# A minibinder against an archaeal winged helix protein

The binder covers a surface of helices and adjoining loops, where lysines and arginines flank exposed leucine, tyrosine, serine and histidine side chains. This surface belongs to the target, an ArnR1-like winged helix-turn-helix domain-containing protein from Archaea.

Target sequence: MSEKRRGKLEIIADILRSIQSKNGRIKPTHLLYKSNLSHAKLKEYIDVLMKKGMIEEKQEKGKKIFLMKELGYKFLLEFERIKEFSDSFGL

Starting minibinder, 89 residues: YKEQALKVLKKYGNNGHFDEALDFFDEGMTEEQAIKKILEQILETINYGKKLLKEEDESDDEYQELKNKLKDAEKAYKEILAIYLKVIS

Structure prediction before any mutation:
Amino acid sequence: MSEKRRGKLEIIADILRSIQSKNGRIKPTHLLYKSNLSHAKLKEYIDVLMKKGMIEEKQEKGKKIFLMKELGYKFLLEFERIKEFSDSFGL
Amino acid sequence: YKEQALKVLKKYGNNGHFDEALDFFDEGMTEEQAIKKILEQILETINYGKKLLKEEDESDDEYQELKNKLKDAEKAYKEILAIYLKVIS
Repeated sequence: MSEKRRGKLEIIADILRSIQSKNGRIKPTHLLYKSNLSHAKLKEYIDVLMKKGMIEEKQEKGKKIFLMKELGYKFLLEFERIKEFSDSFGL
Repeated sequence: YKEQALKVLKKYGNNGHFDEALDFFDEGMTEEQAIKKILEQILETINYGKKLLKEEDESDDEYQELKNKLKDAEKAYKEILAIYLKVIS
């Protein structure tokens, strides 16, 4: 089990934070380099996030863009609250 | 050589593959196998990023940001390649 490094939830939160930082809409190019992930790994996470309804893919003038969905905002909010709680106890 | 490769990835953070590299070492790969895998993933990501930049408008706010991060990834690749050459020598 990869308890360490960044856990999968932290990686997901980082991806959602990147999209949120662009007002809920991000180009694949920007997401690739903000996520600090390989292309293969980013695609893996993006596919999961789309299946779970946290983000969606849209075409705008022939260019792909990723959009944050309500569930994605909700996940990020809850993750940040849990992290703040844990940090306040030195965990 | 594991620590040297990880140090390079931390140095170039925004374009490093630090978390994935830790996974490779934890999966029971040898140092040679793990460092080779790191190189392969960085190179594939650089090539994909270059393709995306060819499709971008240079006037976009994000163009220079992404171009600069690609340069950092290339530097990380070169430094880790030097480590890899020592591993296999």

Every structure and every effect on binding described here comes from calculation, with nothing measured in a laboratory. Each candidate makes one or two swaps in the parent, the best binder so far, and is compared with it.

## Binder helix 2 and the acidic loop

What does E20->H do in helix 2? Predicted affinity is about the same. Histidine, like glutamate, hydrogen-bonds to target S38 and rests against K41, which suggests that these contacts do not need a negative charge.

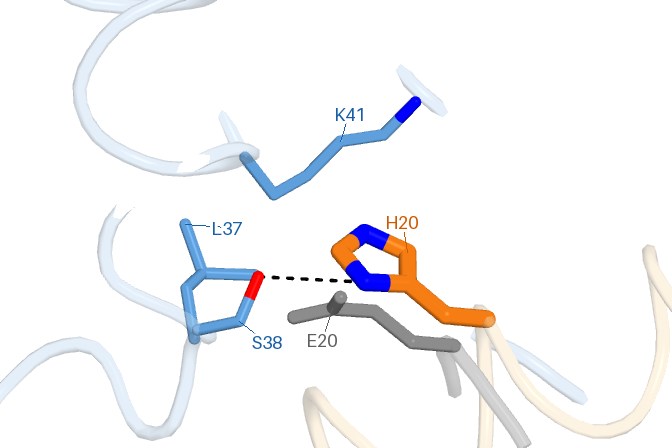
E20->H beside target L37, S38 and K41, with the old side chain gray, the new one orange and target residues blue. In every panel, a dashed line is a polar contact in that particular model; the description keeps to bonds found in a majority of the models.

How do N15->E and L22->E fare in the same helix? The pair is computed to be neutral. Binder position 15 still only grazes target N36. The glutamate at 22 lies against target R5 as leucine does, forming no salt bridge despite the opposite charges.

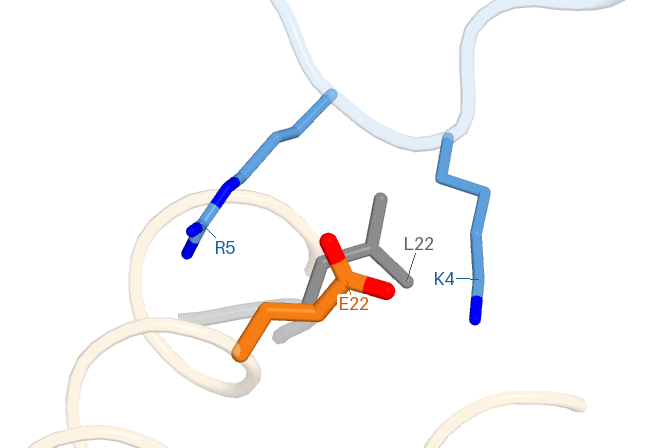
L22->E with target K4 and R5.

What if N15->S comes with the loop swap D60->Y? The candidate is level with the parent by the score. Serine stays at the fringe of target N36. Tyrosine gives up a salt bridge to target K27 but lies against K27 and H30, perhaps an even trade of charge pairing for packing.

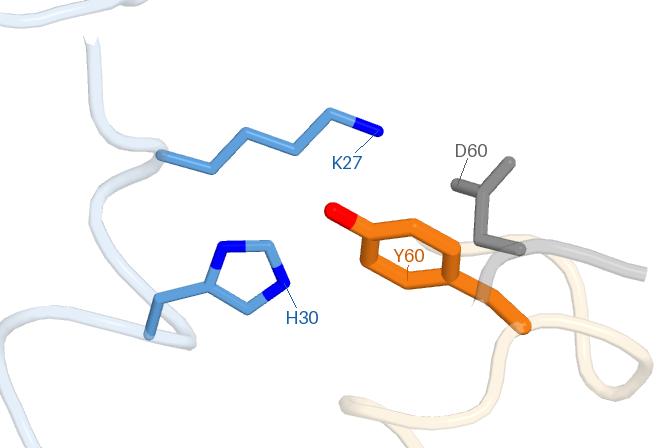
D60->Y with target K27 and H30.

Does L22->Y in helix 2 make a difference? There is no clear predicted gain or loss. Tyrosine keeps the contact with target R5 and adds a backbone hydrogen bond to it. With leucine, glutamate and tyrosine all accepted, this position appears permissive.

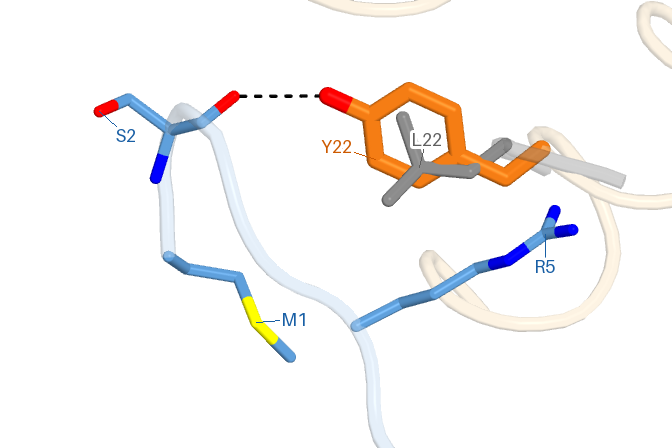
L22->Y near target M1, S2 and R5.

What follows from D19->K and D26->A, both in helix 2? Predicted affinity hardly moves. Their salt bridges to target R6 and R5 disappear, and the lysine puts a like charge near R6. Binder F18 and D23 pick up contacts with target E3 and R5, respectively, which may compensate.

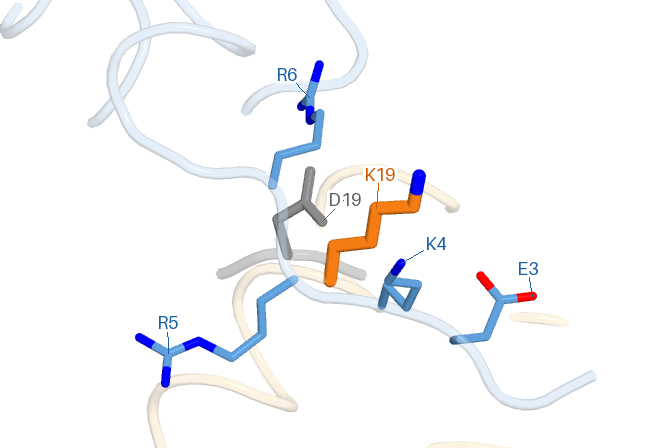
D19->K near target E3, K4, R5 and R6.

How does E62->H play out in the loop? It is computed to be neutral. The salt bridges to target K22 and K27 go, but histidine hydrogen-bonds to K22 and H30 and still leans on H30. The charge at binder position 62 seems dispensable.

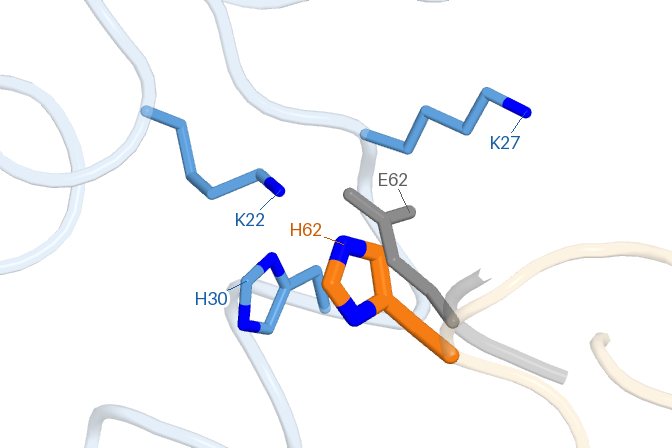
E62->H with target K22, K27 and H30.

## Binder helices 3 and 4 and their surroundings

What comes of N14->W in an earlier loop with L70->K in helix 4? Predicted affinity is essentially unchanged. Neither original residue has a steady contact with the target. Tryptophan only brushes target N36 and lysine settles against Y33, additions that may be too peripheral to matter.

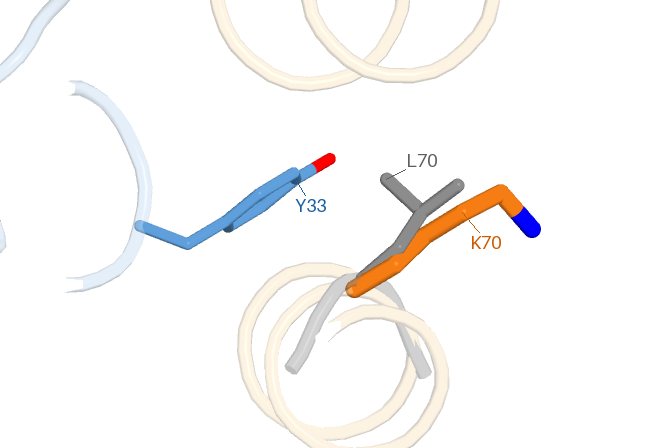
L70->K beside target Y33.

What about L52->Y in helix 3 with L66->F in helix 4? The candidate roughly ties with the parent by the score. Tyrosine keeps the contact with target T29 but loses P28, while phenylalanine preserves those with T29 and Y33. The rings seem to fit without improving on leucine.

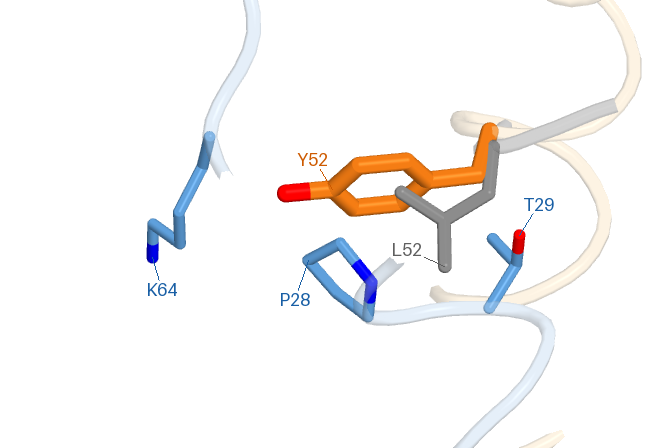
L52->Y near target P28, T29 and K64.

How do D23->T in helix 2 and G49->L in helix 3 fare? They bring a predicted loss. In the parent, D23 has no steady target contact and G49 just reaches target L32. The candidate cannot be placed reliably, so its contacts are unknown. Leucine may crowd a gap that only suits a small residue, but neither swap is tested alone.

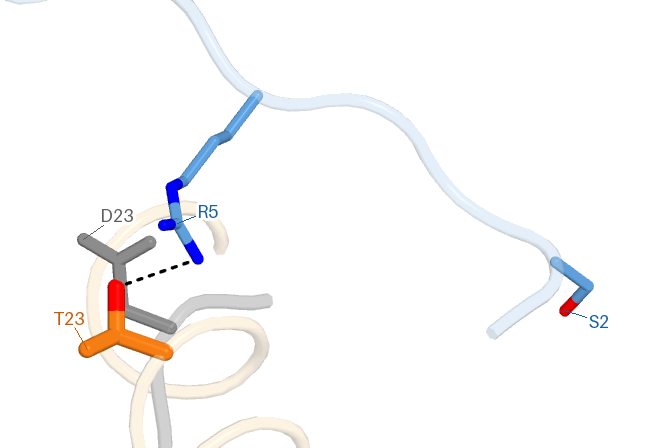
D23->T near target S2 and R5.

What does the loop swap D60->N do? Predicted affinity stays about level. The uncharged amide loses the salt bridge to target K27 and scarcely reaches that lysine. As with tyrosine here, the result suggests that this bridge contributes little.

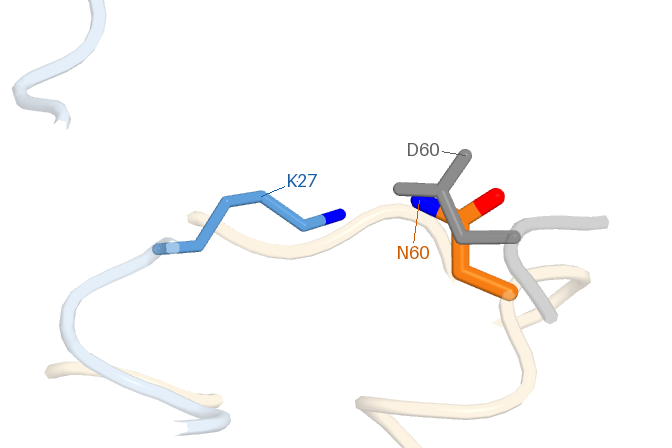
D60->N beside target K27.

What happens when E44->D shortens a side chain in helix 3? The swap is computed to be favorable, and this candidate becomes the parent. Aspartate keeps the hydrogen bond to target H39 while shedding glutamate's packing against it. The shorter, less flexible chain may hold that bond at a lower cost in freedom of motion. New contacts from binder F18 and D19 also appear in neutral candidates, so they are an unlikely explanation.

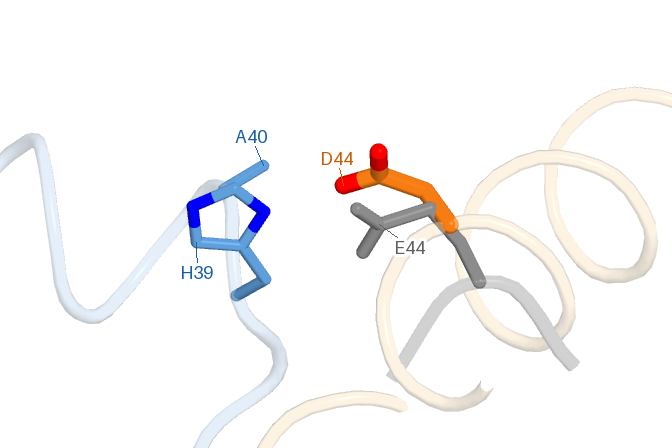
E44->D with target H39 and A40.

How does Y48->S fare, one turn along helix 3? Predicted affinity is lower. Tyrosine spans target L32 and H39, whereas serine touches and hydrogen-bonds to H39 but no longer reaches L32. The new polar bond apparently cannot replace the ring's broad nonpolar contact.

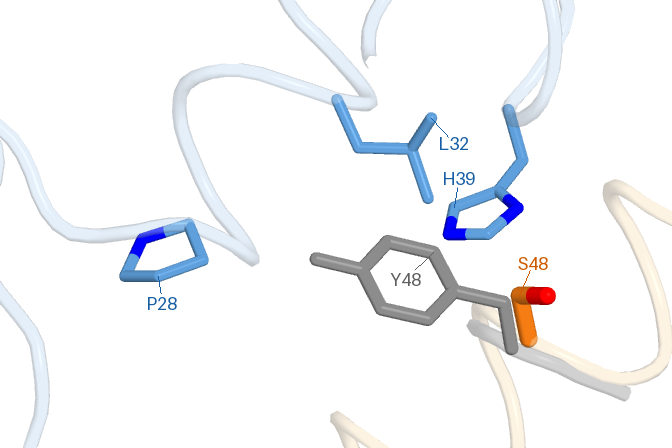
Y48->S near target P28, L32 and H39.

And Y48->R with E55->D, in the same helix? The candidate is inferior by the score. Arginine still lies against target L32 and H39, but position 55 loses its backbone hydrogen bond to target K63, and the binder shifts. Binder D44 and T45 lose their hydrogen bonds to target H39, and binder L52 leaves target P28. That disruption plausibly explains the result, though either swap could cause it.

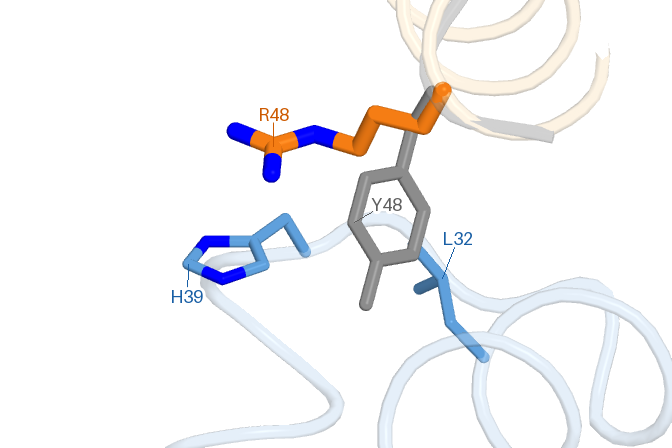
Y48->R with target L32 and H39, the old binder overlaid on the new pose.

What results from E20->R in helix 2 with D44->N in helix 3? There is a large predicted loss. In the parent, these acids hydrogen-bond to target S38 and H39, and E20 rests against target K41. The candidate has no trustworthy modelled placement, so any explanation is tentative: arginine may repel K41, and asparagine may be a poorer partner for H39.

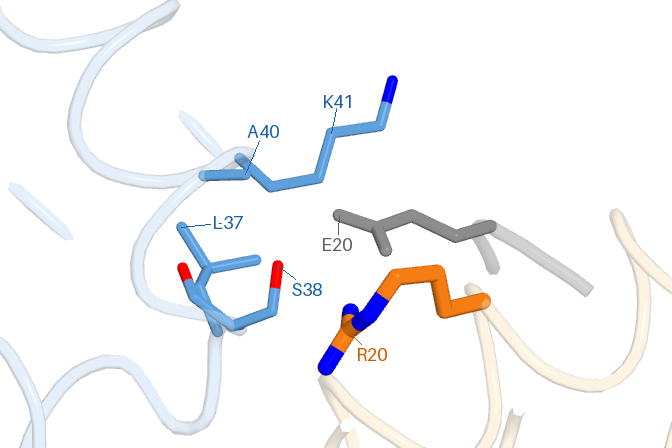
E20->R near target L37, S38, A40 and K41.

## Around target Y33, N36 and S38

What do E62->V in the loop and K69->Q in helix 4 do together? Predicted affinity is much higher, and both swaps pass into the new parent. Valine gives up the salt bridges to target K22 and K27 and the hydrogen bond to H30, and sits against the rings of H30 and Y33. Glutamine only skims target Y33, where lysine packs, and drops a hydrogen bond to N36.

Elsewhere, binder D60 gains a hydrogen bond and packing with target H30, and binder D44 settles against target H39, while binder D19 loses its bridge to target R6. Since histidine at 62 removes the charge without benefit, a compact nonpolar group may be what suits these rings, but the two swaps cannot be credited separately.

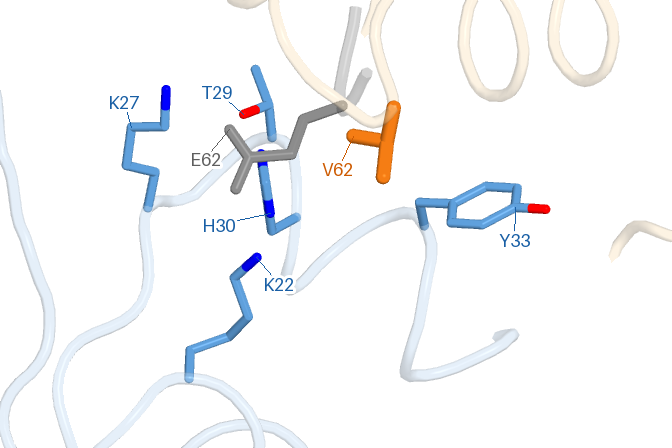
E62->V among target K22, K27, T29, H30 and Y33.

How do the loop swap N14->M and the helix 3 swap Q41->N fare? The candidate is superior by the score and becomes the parent. Before and after, binder position 14 only grazes target N36, and position 41 only grazes target S38 and A40, so their own contacts do not explain the result. The effect may be indirect: binder G13 gains a backbone hydrogen bond to target N36, and binder Q69 now rests on target Y33.

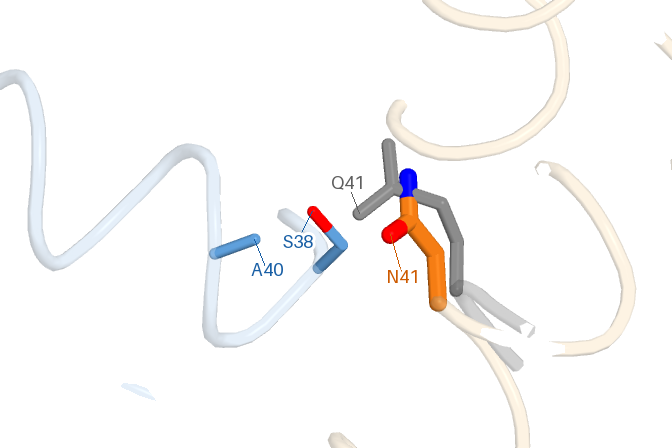
Q41->N with target S38 and A40.

What comes of E20->D in helix 2 with L52->M in helix 3? The pair is computed to be unfavorable. Aspartate retains a hydrogen bond to target S38 but loses the one to its backbone, along with the K41 contact. Methionine keeps target T29 and loses P28. Because tyrosine at 52 also loses P28 in a neutral candidate, shorter reach at 20 is the likelier cause, though it is not isolated.

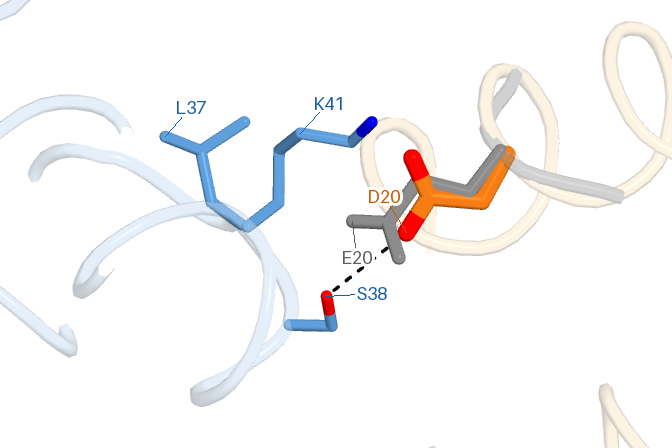
E20->D near target L37, S38 and K41.

## The whole interface

The best design carries N14->M, Q41->N, E44->D, E62->V and K69->Q. It is far superior to the start by the score, and its interface is predicted with confidence.

Final sequence: YKEQALKVLKKYGMNGHFDEALDFFDEGMTEEQAIKKILENILDTINYGKKLLKEEDESDDVYQELKNQLKDAEKAYKEILAIYLKVIS

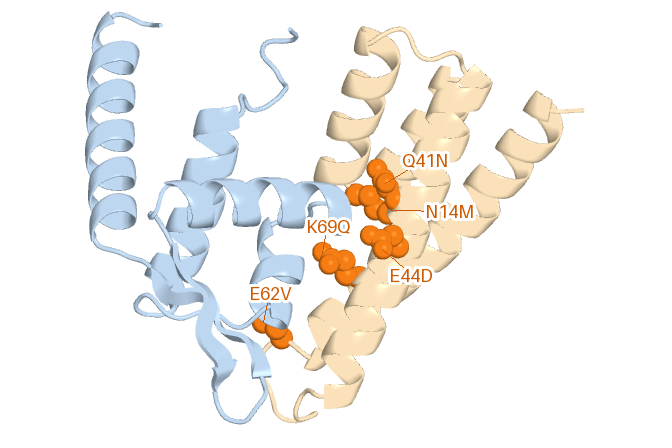
The final complex, with the target pale blue, the binder pale orange and side chains that differ from the start as orange spheres.

What does this target want from a binder? The predictions favor helix 3 seated against target L32, S38 and H39, with a short acid at binder position 44 and an aromatic ring at 48, while T45 hydrogen-bonds to the target backbone. At binder position 20, they favor a hydrogen-bonding side chain that reaches both target S38 and K41, as glutamate and histidine do. Over target H30 and Y33, they favor nonpolar V62 paired with uncharged Q69, alongside a hydrophobic residue at 66. At the margins, binder M14 and N41 are favored as a pair.

Binder position 22 tolerates varied chemistry, and the salt bridges from 19, 26, 60 and 62 appear replaceable. The predictions argue against shrinking Y48 to serine. With less certainty, because these swaps come in pairs, they also discourage bulk at 49, arginine at 48, arginine or aspartate at 20, and removing the charge at 44.